A binder for this site on a CoA-binding protein from Thermoplasmata faces a mixed chemical surface. Greasy side chains lie beside charged ones, and loops expose backbone groups that need hydrogen-bond partners if they are buried. The problem is to cover the nonpolar parts closely while keeping the polar ones satisfied. All structures and outcomes here are model predictions, not laboratory measurements.

The target sequence is MRIMLIKNEDKILKIAKNAKNVAVVGISENKERASYQISQQIKDRYNLFMVNPRYYGKEILGKKVYASLKDIEEKIDIVNVFRNPKFIEEILREAVEINAKVVWLQPGSENMELIEKYKDKIDIIYNSCLGVVSKMIK

The starting design, a 79-residue minibinder, is MTEKEKKQFRKDFVRLYVKEGKDLDEIGEILNKKFGLKLPAIAFMFIFQELAKDPEIRKILFGDSPEAQKQADEYLKGQ

The two are predicted to dock like this:
């Protein structure tokens, strides 16, 4: 047992390289927030699905906002999470339910107890930023 | 920033995150204003990762238990 700051970089790079559909959970309309800024950085590489019940029915970065992961019809490769660590369990449950390929817990969204609980049900990336990793592809 | 200011910055970061429950965007707004900085939101993700390299701070940041809260209190008191 150990909290890992950096997991296998080559595997993380391959996941980011091969992904097409990325759900952004915790997307904000506030342009100063990380969820908005990172999504703006990656929108040309990935097909983004914005998820936040607070903004359901709105558009952010030209994409409609879903209330839940379960409302997305397309297969999701990465569930990219920008949420307070205390509120990520429902996201993990939904990601498992929809058979998403991986949950990517952005820095500041990690909850080690929940990572241990769900690591056998779905692949989890933590302590890594998709925006940074996606710039390292190619 | 001086070494004293860097130390206070790190203590404030841990306090805001662990004790006050702020997310990184909120911490970024507060610390940029307090220290006269204009760091982008992604910089605070890097700062989080750098802090987590210290095993003692990592336990504080990644845990959500009463033990993690007690360790945070000790960290904030020691400096």
């Amino acid at each position: 047992m150990r909290i890992m700051l950096i997991k296998n970089e080559d595997k993380i790079l391959k996941i980011a390289k091969n992904a097409k559909n990325v759900a952004v959970v915790g997307i904000s309309e506030n342009k100063e927030r990380a969820s908005y800024q990172i999504s703006q950085q990656i929108k040309d590489r990935y097909n983004l699905f914005m998820v936040n019940p607070r903004y359901y029915g709105k558009e952010i970065l030209g994409k409609k906002v879903y209330a839940s992961l379960k409302d997305i019809e397309e297969k999701i490769d990465i569930v990219n999470v920008f949420r307070n660590p205390k509120f990520i369990e429902e996201i993990l449950r939904e990601a498992v339910e929809i058979n998403a390929k991986v949950v990517w817990l952005q820095p500041g969204s990690e909850n080690m107890e929940l990572i241990e609980k769900y690591k056998d049900k779905i692949d989890i990336i933590y302590n890594s930023c998709l925006g940074v990793v996606s710039k390292m592809i190619k | 920033m001086t070494e004293k200011e860097k130390k206070q910055f790190r203590k404030d970061f841990v306090r805001l995150y662990v004790k006050e429950g702020k997310d990184l965007d909120e911490i970024g707004e507060i610390l940029n204003k307090k220290f006269g900085l204009k760091l982008p939101a992604i910089a605070f993700m890097f700062i989080f990762q750098e802090l987590a390299k210290d095993p003692e701070i990592r336990k504080i940041l990644f845990g959500d238990s009463p033990e993690a809260q007690k360790q945070a209190d000790e960290y904030l008191k020691g400096q």

Each mutant is made from the best design so far, called the reference, and is compared with it. Mutations always refer to the binder.

Does D23S+D64E confer improved predicted recognition of the target? No, recognition is predicted to worsen. In the reference, the binder's loop residue Asp23 forms a salt bridge with target Arg33, and the backbone of its Asp64 hydrogen-bonds to target Glu113. Serine gives up the charge, while glutamate keeps it on a longer arm. The mutant cannot be placed confidently on the target, so its contacts are unknown, and either mutation could be responsible.

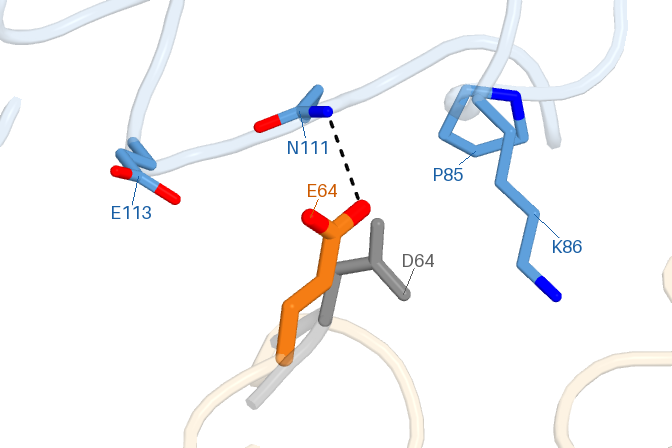
D64E near target Pro85, Lys86, Asn111 and Glu113, with the old side chain in gray, the new one in orange and target residues in blue. The close-ups each come from a single predicted structure, whose polar contacts are dashed; the discussion ignores those that don't recur across predictions.

Is D25E likely to be harmful to binding? Yes, it is predicted to be very harmful. Asp25, in the binder's second helix, lies against target Arg33, pairs with its charge and hydrogen-bonds to the backbone of target Ala34. No reliable pose emerges with glutamate. Since the charge is unchanged, the likely problem is reach: an extra methylene may carry the carboxylate past its backbone partner.

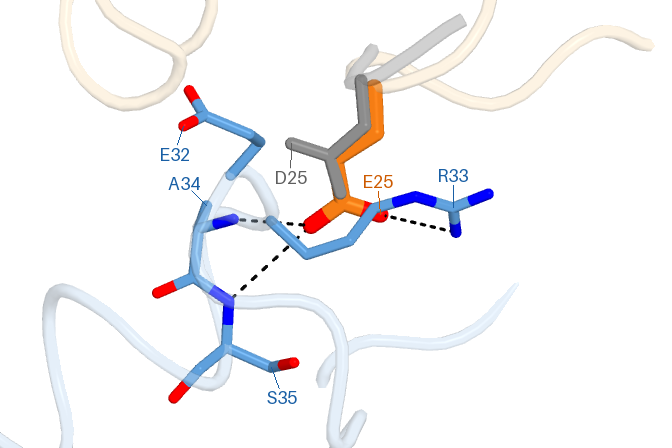
D25E beside target Glu32, Arg33, Ala34 and Ser35.

Does Q49F do anything to binding at all? Yes, it greatly weakens predicted binding. Gln49, in the binder's third helix, rests on target Pro107 and hydrogen-bonds to the backbone of target Asn127. Phenylalanine could in principle cover a proline, but its ring cannot supply that bond. The mutant's placement is uncertain, and both the lost amide and the added bulk are plausible causes.

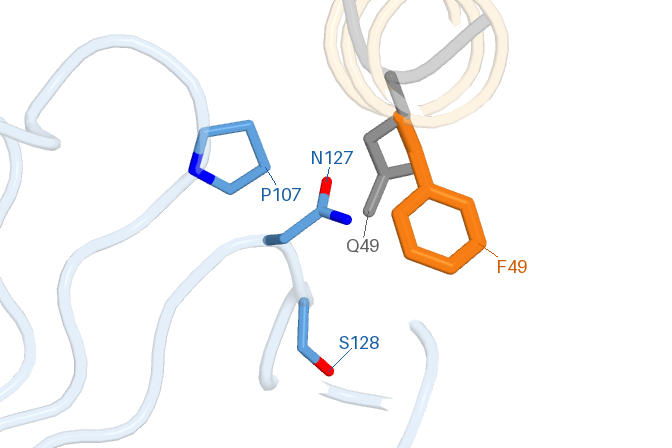
Q49F with target Pro107, Asn127 and Ser128.

Does D23M+D64E weaken or strengthen the binder's predicted grip? It weakens it. Methionine cannot reproduce the salt bridge from binder Asp23 to target Arg33, and the model finds no convincing arrangement for the complex. Both this mutant and the serine version carry D64E, so they do not separate the lost charge from the longer acid near target Glu113.

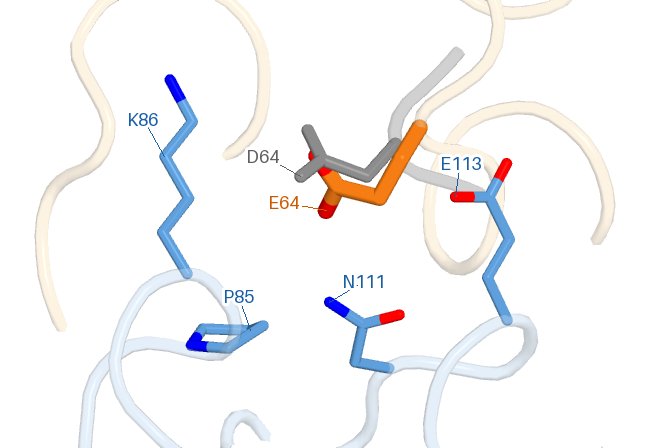
D64E amid target Pro85, Lys86, Asn111 and Glu113.

Is M45T+F46I+F48I expected to improve or worsen binding? It is expected to worsen it greatly. In the binder's third helix, Met45 contacts target Phe82 and Pro107, Phe46 covers target Val132, and Phe48 lies over target Pro107 and Gly108. All the replacements are smaller and branch close to the backbone. They may fall short of these surfaces or strain the helix, but without a dependable pose no single mutation can be blamed.

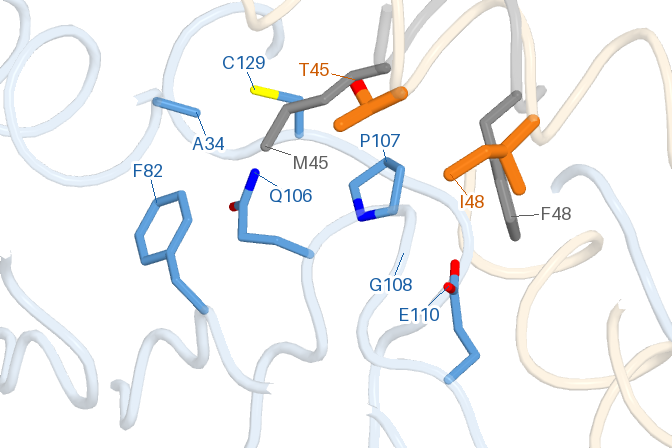
M45T and F48I overlaid on the reference pose, near target Phe82, Pro107 and Gly108.

What is the predicted binding consequence of M45W? Decline, and a steep one. The binder's Met45 reaches target Phe82 and Pro107 with a slim, flexible chain. Tryptophan is also hydrophobic, but it is broad and rigid, and the mutant does not settle convincingly on the target. The space probably restricts shape as well as favoring nonpolar atoms.

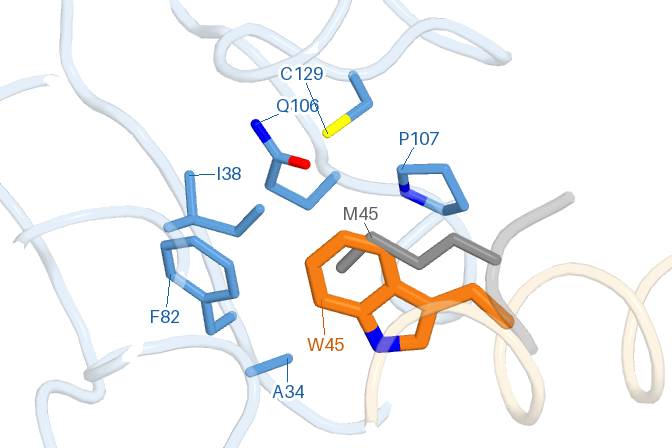
M45W among target Ala34, Ile38, Phe82 and Pro107.

Does A41T+K53M confer improved recognition in the model? No, modelled recognition is much worse. Both positions lie in the binder's third helix, where Ala41 sits against target Ala34 and Lys53 has no lasting contact with the target. Threonine may crowd a close approach that suits a methyl group. The docking is unresolved, however, and an indirect effect of replacing the lysine remains possible.

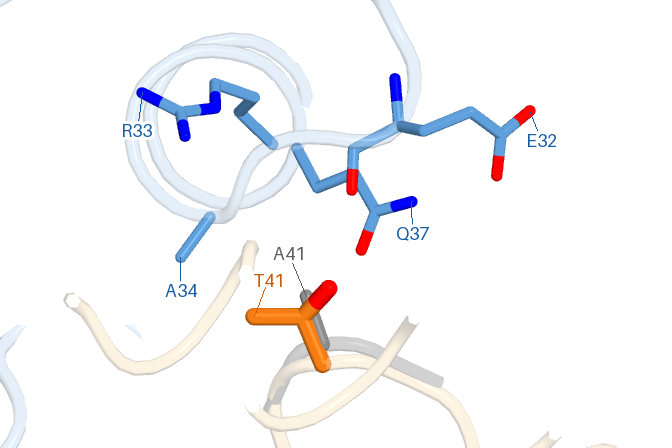
A41T superimposed on the reference pose, beside target Arg33, Ala34 and Gln37.

Is E26W+F62S+S65Y likely to harm binding? Yes, it is predicted to be harmful. The binder's Glu26 and Ser65 only graze target Arg33 and Glu113, respectively. Its Phe62, in the fourth helix, nestles among target Glu110, Met112, Tyr126 and Asn127 and shares a backbone hydrogen bond with Met112. Serine would leave much of that space empty. This is a reasonable suspect, though two bulky rings arrive with it and the mutant has no trustworthy pose.

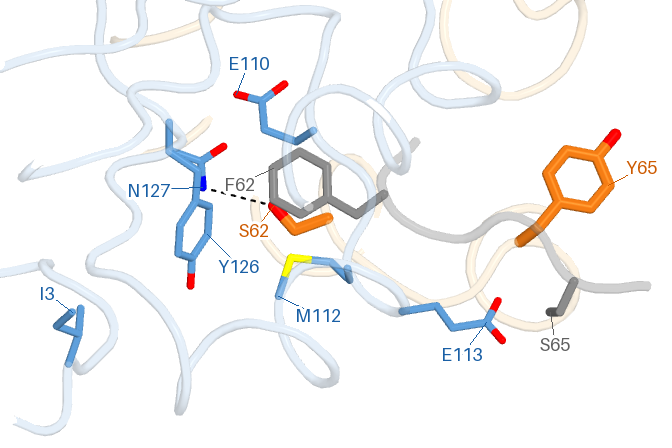
F62S and S65Y near target Glu110, Met112, Glu113, Tyr126 and Asn127.

Does A52L+F62K+D64E do anything to binding? Yes, predicted binding becomes far weaker. The binder's Ala52 makes no consistent target contact. Lysine at binder position 62 has the length to replace phenylalanine, but brings a charge toward target Met112 and Tyr126, where burial could be costly. The complex is too uncertain to confirm this, and the other mutations may contribute.

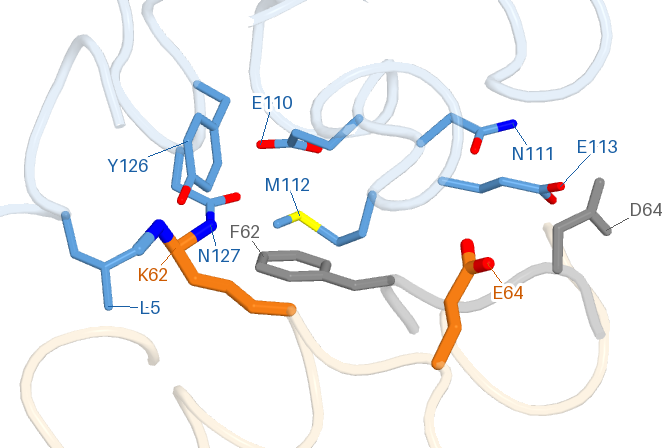
F62K and D64E with target Glu110, Asn111, Met112, Glu113 and Tyr126.

Does F48Y weaken or strengthen the modelled grip? The modelled grip weakens. The binder's Phe48 lies over target Pro107 and Gly108, and tyrosine adds only a hydroxyl at the ring's tip. No secure placement is found. The longer ring system may not fit, or its hydroxyl may lack a partner.

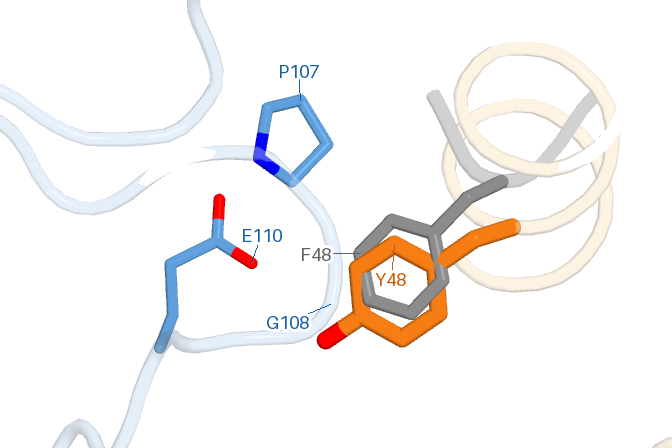
F48Y beside target Pro107, Gly108 and Glu110.

Is L24P+D25T+I42Q predicted to improve or worsen binding? The prediction is far worse. In the reference, binder Leu24 touches target Gly108, binder Asp25 engages target Arg33 and Ala34, and binder Ile42 leans on target Ile38. Proline may distort the second helix, threonine removes the acid, and glutamine puts a long polar chain against a nonpolar one. With the binding geometry undetermined, these costs cannot be separated.

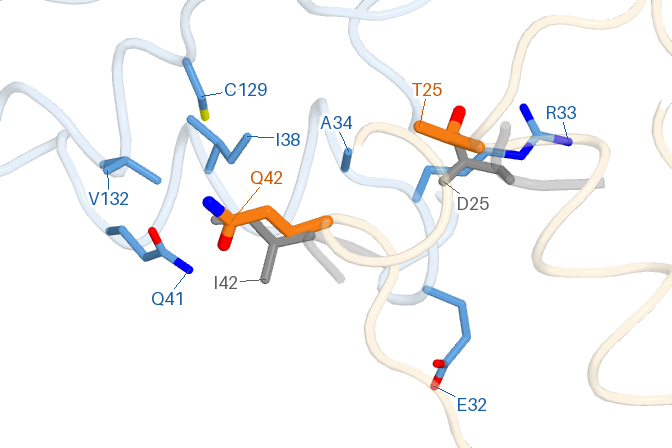
I42Q and D25T with target Arg33, Ala34, Ile38 and Val132.

What verdict describes the predicted binding consequence of M45Q? Decline. Glutamine roughly matches methionine in length, but offers an amide where the binder meets target Phe82 and Pro107. Its pose is unreliable. Together with the tryptophan result, this suggests that position 45 needs both a slender shape and nonpolar character.

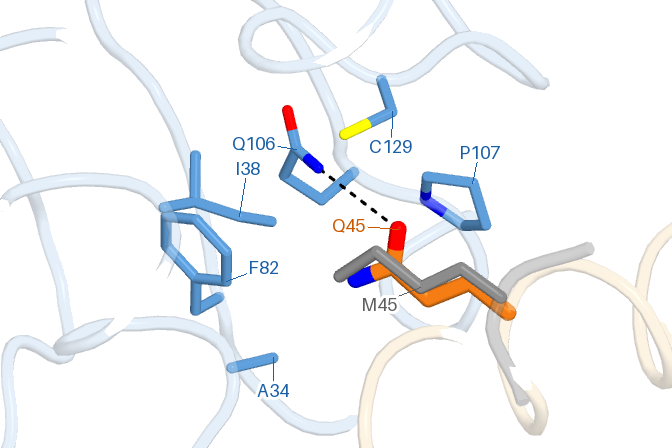
M45Q among target Ile38, Phe82, Pro107 and Cys129.

Does A41L+Q49N confer better predicted recognition? No, predicted recognition falls sharply. Leucine adds bulk where binder Ala41 meets target Ala34. Asparagine keeps the amide of binder Gln49 but may be too short to reach the backbone of target Asn127. Both ideas fit the earlier mutants at these positions, though this poorly defined complex establishes neither.

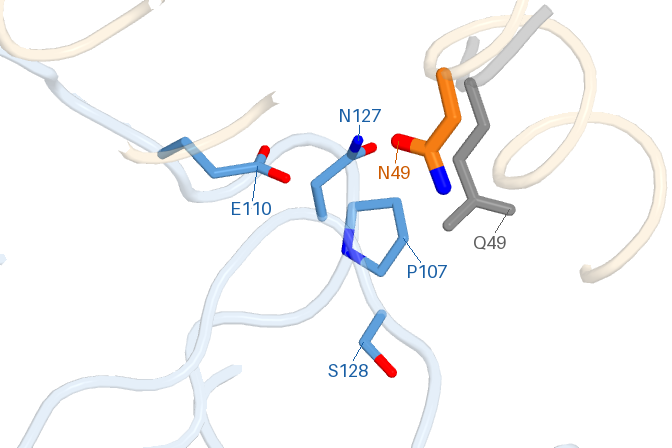
Q49N laid onto the reference pose, near target Pro107, Glu110, Asn127 and Ser128.

Is F46D likely to be harmful to binding? Yes, the model expects harm. The binder's Phe46 covers target Val132, whereas aspartate is short and charged, and the mutant is not docked with confidence. Placing a carboxylate beside a hydrophobic side chain probably costs favorable contact with water and offers little in return.

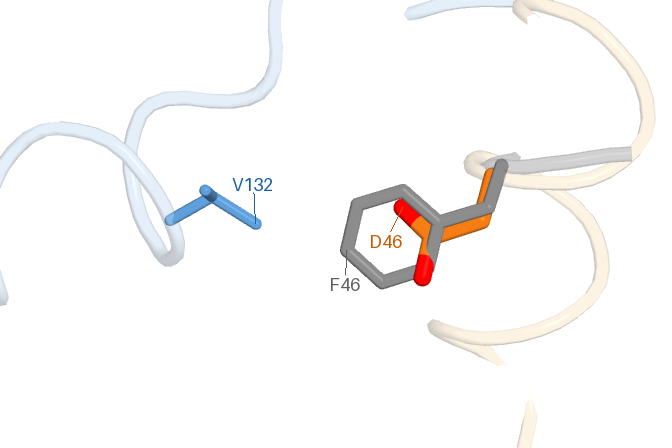
F46D next to target Val132.

Does F62M do anything to binding at all? Yes, it greatly strengthens predicted binding, and this mutant becomes the reference. Binder Met62 touches the same target residues as the phenylalanine, namely Glu110, Met112, Tyr126 and Asn127, and keeps the backbone hydrogen bond to Met112. The contacts alone therefore do not explain the gain. A flexible nonpolar chain may fit more comfortably than a rigid ring, while filling more space than serine and avoiding lysine's charge.

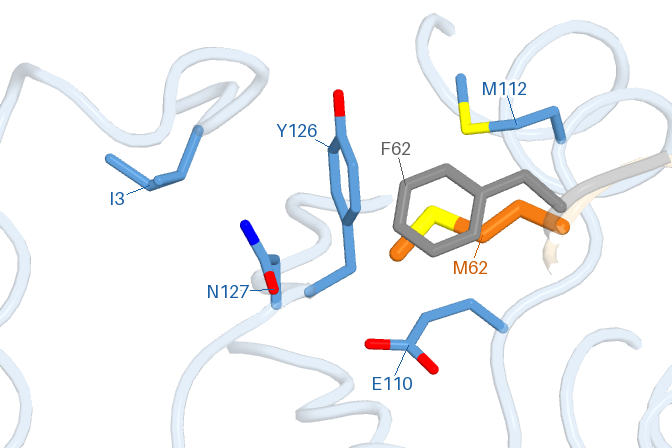
F62M among target Glu110, Met112, Tyr126 and Asn127.

Does F46N+F48H weaken or strengthen the predicted grip? It strengthens it, and both mutations join F62M in the reference. Binder Asn46 only brushes target Val132, but binder Ile42 now reaches that valine and target Cys129. Binder His48 still covers target Pro107 and Gly108, while losing a contact with target Glu110 that Phe48 makes in the F62M design. Smaller side chains may let the helix settle differently, with neutral asparagine easier to accommodate than aspartate and histidine keeping a flat ring without tyrosine's length. Neither mutation is tested alone, so the credit is shared.

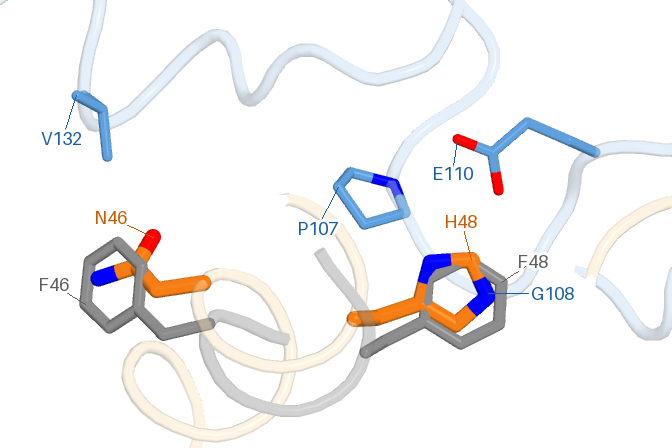
F48H and F46N with target Pro107, Gly108, Glu110 and Val132.

Is D23H+G63K+D64H expected to improve or worsen binding? It is expected to worsen it severely, so the reference stands. Binder His23 touches target Asn84 in place of the salt bridge to Arg33. Binder Lys63 meets target Met112, where glycine only skimmed Glu113. Binder His64 loses the hydrogen bond that Asp64 now makes to target Asn111, but still touches it, keeps the backbone bond to Glu113, contacts Pro85 and bonds to the backbone of Glu110.

Elsewhere, binder Gly21 gains a backbone bond to target Asn84, while binder Ile42 loses target Cys129 and Val132, and binder Gln49 stops packing against target Asn127. The new loop contacts may come at the expense of the third helix's fit, though no one mutation can be singled out.

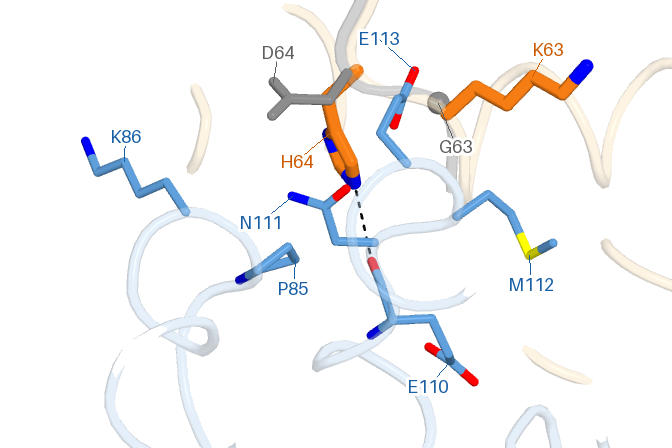
D64H and G63K near target Pro85, Glu110, Asn111, Met112 and Glu113.

What is the predicted binding consequence of Y17K+I42T+N46M? Improvement, and all three mutations are carried forward. Lys17, in the binder's first helix, stays against target Gly108 but lacks tyrosine's hydrogen bond to its backbone. Binder Thr42 keeps target Ile38 and gives up Cys129 and Val132, which binder Met46 now covers. The binder also gains contacts from Ala41 to target Arg33 and from Met45 to target Ile38, along with the backbone bond from Gly21 to target Asn84. A compact residue at 42 and a longer nonpolar one at 46 may share this surface better, although their individual effects are unknown.

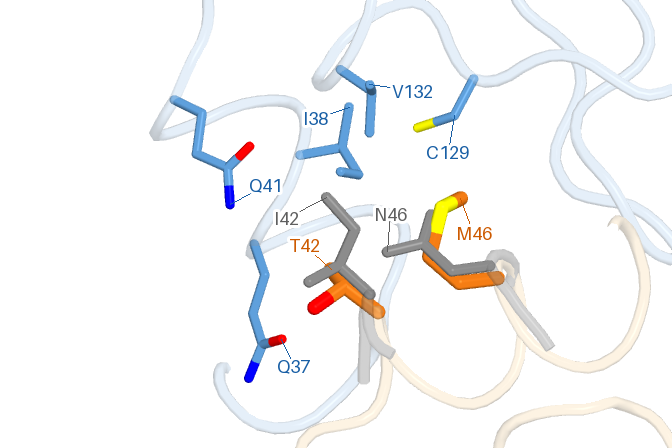
I42T and N46M with target Ile38, Gln41, Cys129 and Val132.

This mutant is the best design overall. It differs from the start by Y17K+I42T+F46M+F48H+F62M, has a confidently modelled interface and is predicted to bind far better.

Its sequence is MTEKEKKQFRKDFVRLKVKEGKDLDEIGEILNKKFGLKLPATAFMMIHQELAKDPEIRKILMGDSPEAQKQADEYLKGQ

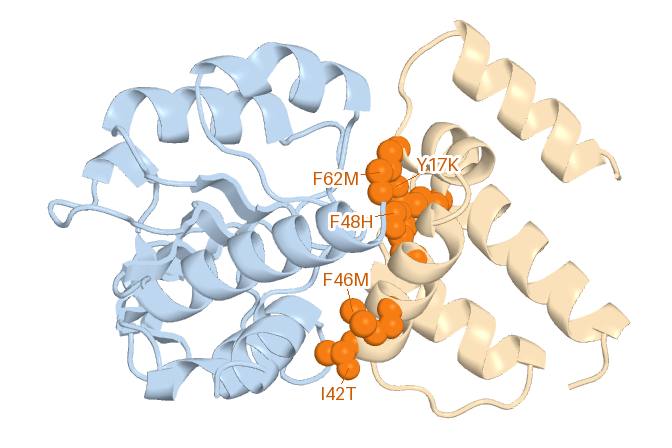
The whole final complex, with the target in pale blue, the binder in pale orange and side chains that differ from the start as orange spheres.

For this target, the predictions favor flexible nonpolar side chains at the main packing positions. The clearest cases are binder Met62, against target Met112 and Tyr126, and binder Met45, against target Ile38, Phe82 and Pro107. With support only from combined mutations, they also favor Met46 over target Cys129 and Val132, a compact Thr42 by target Ile38, and the small ring of His48 over target Pro107 and Gly108. Position 41, facing target Ala34, appears best kept small.

The polar anchors seem to need the right reach. The predictions favor keeping binder Asp25 for the backbone of target Ala34, binder Gln49 for the backbone of target Asn127 and, less certainly, binder Asp64 by target Asn111 and Glu113. They disfavor a bulky ring or an amide at 45, an acid at 46, tyrosine at 48, a longer acid at 25 and phenylalanine at 49. Serine or lysine at 62 and replacements for Asp23 also fare poorly, though only in combination with other mutations.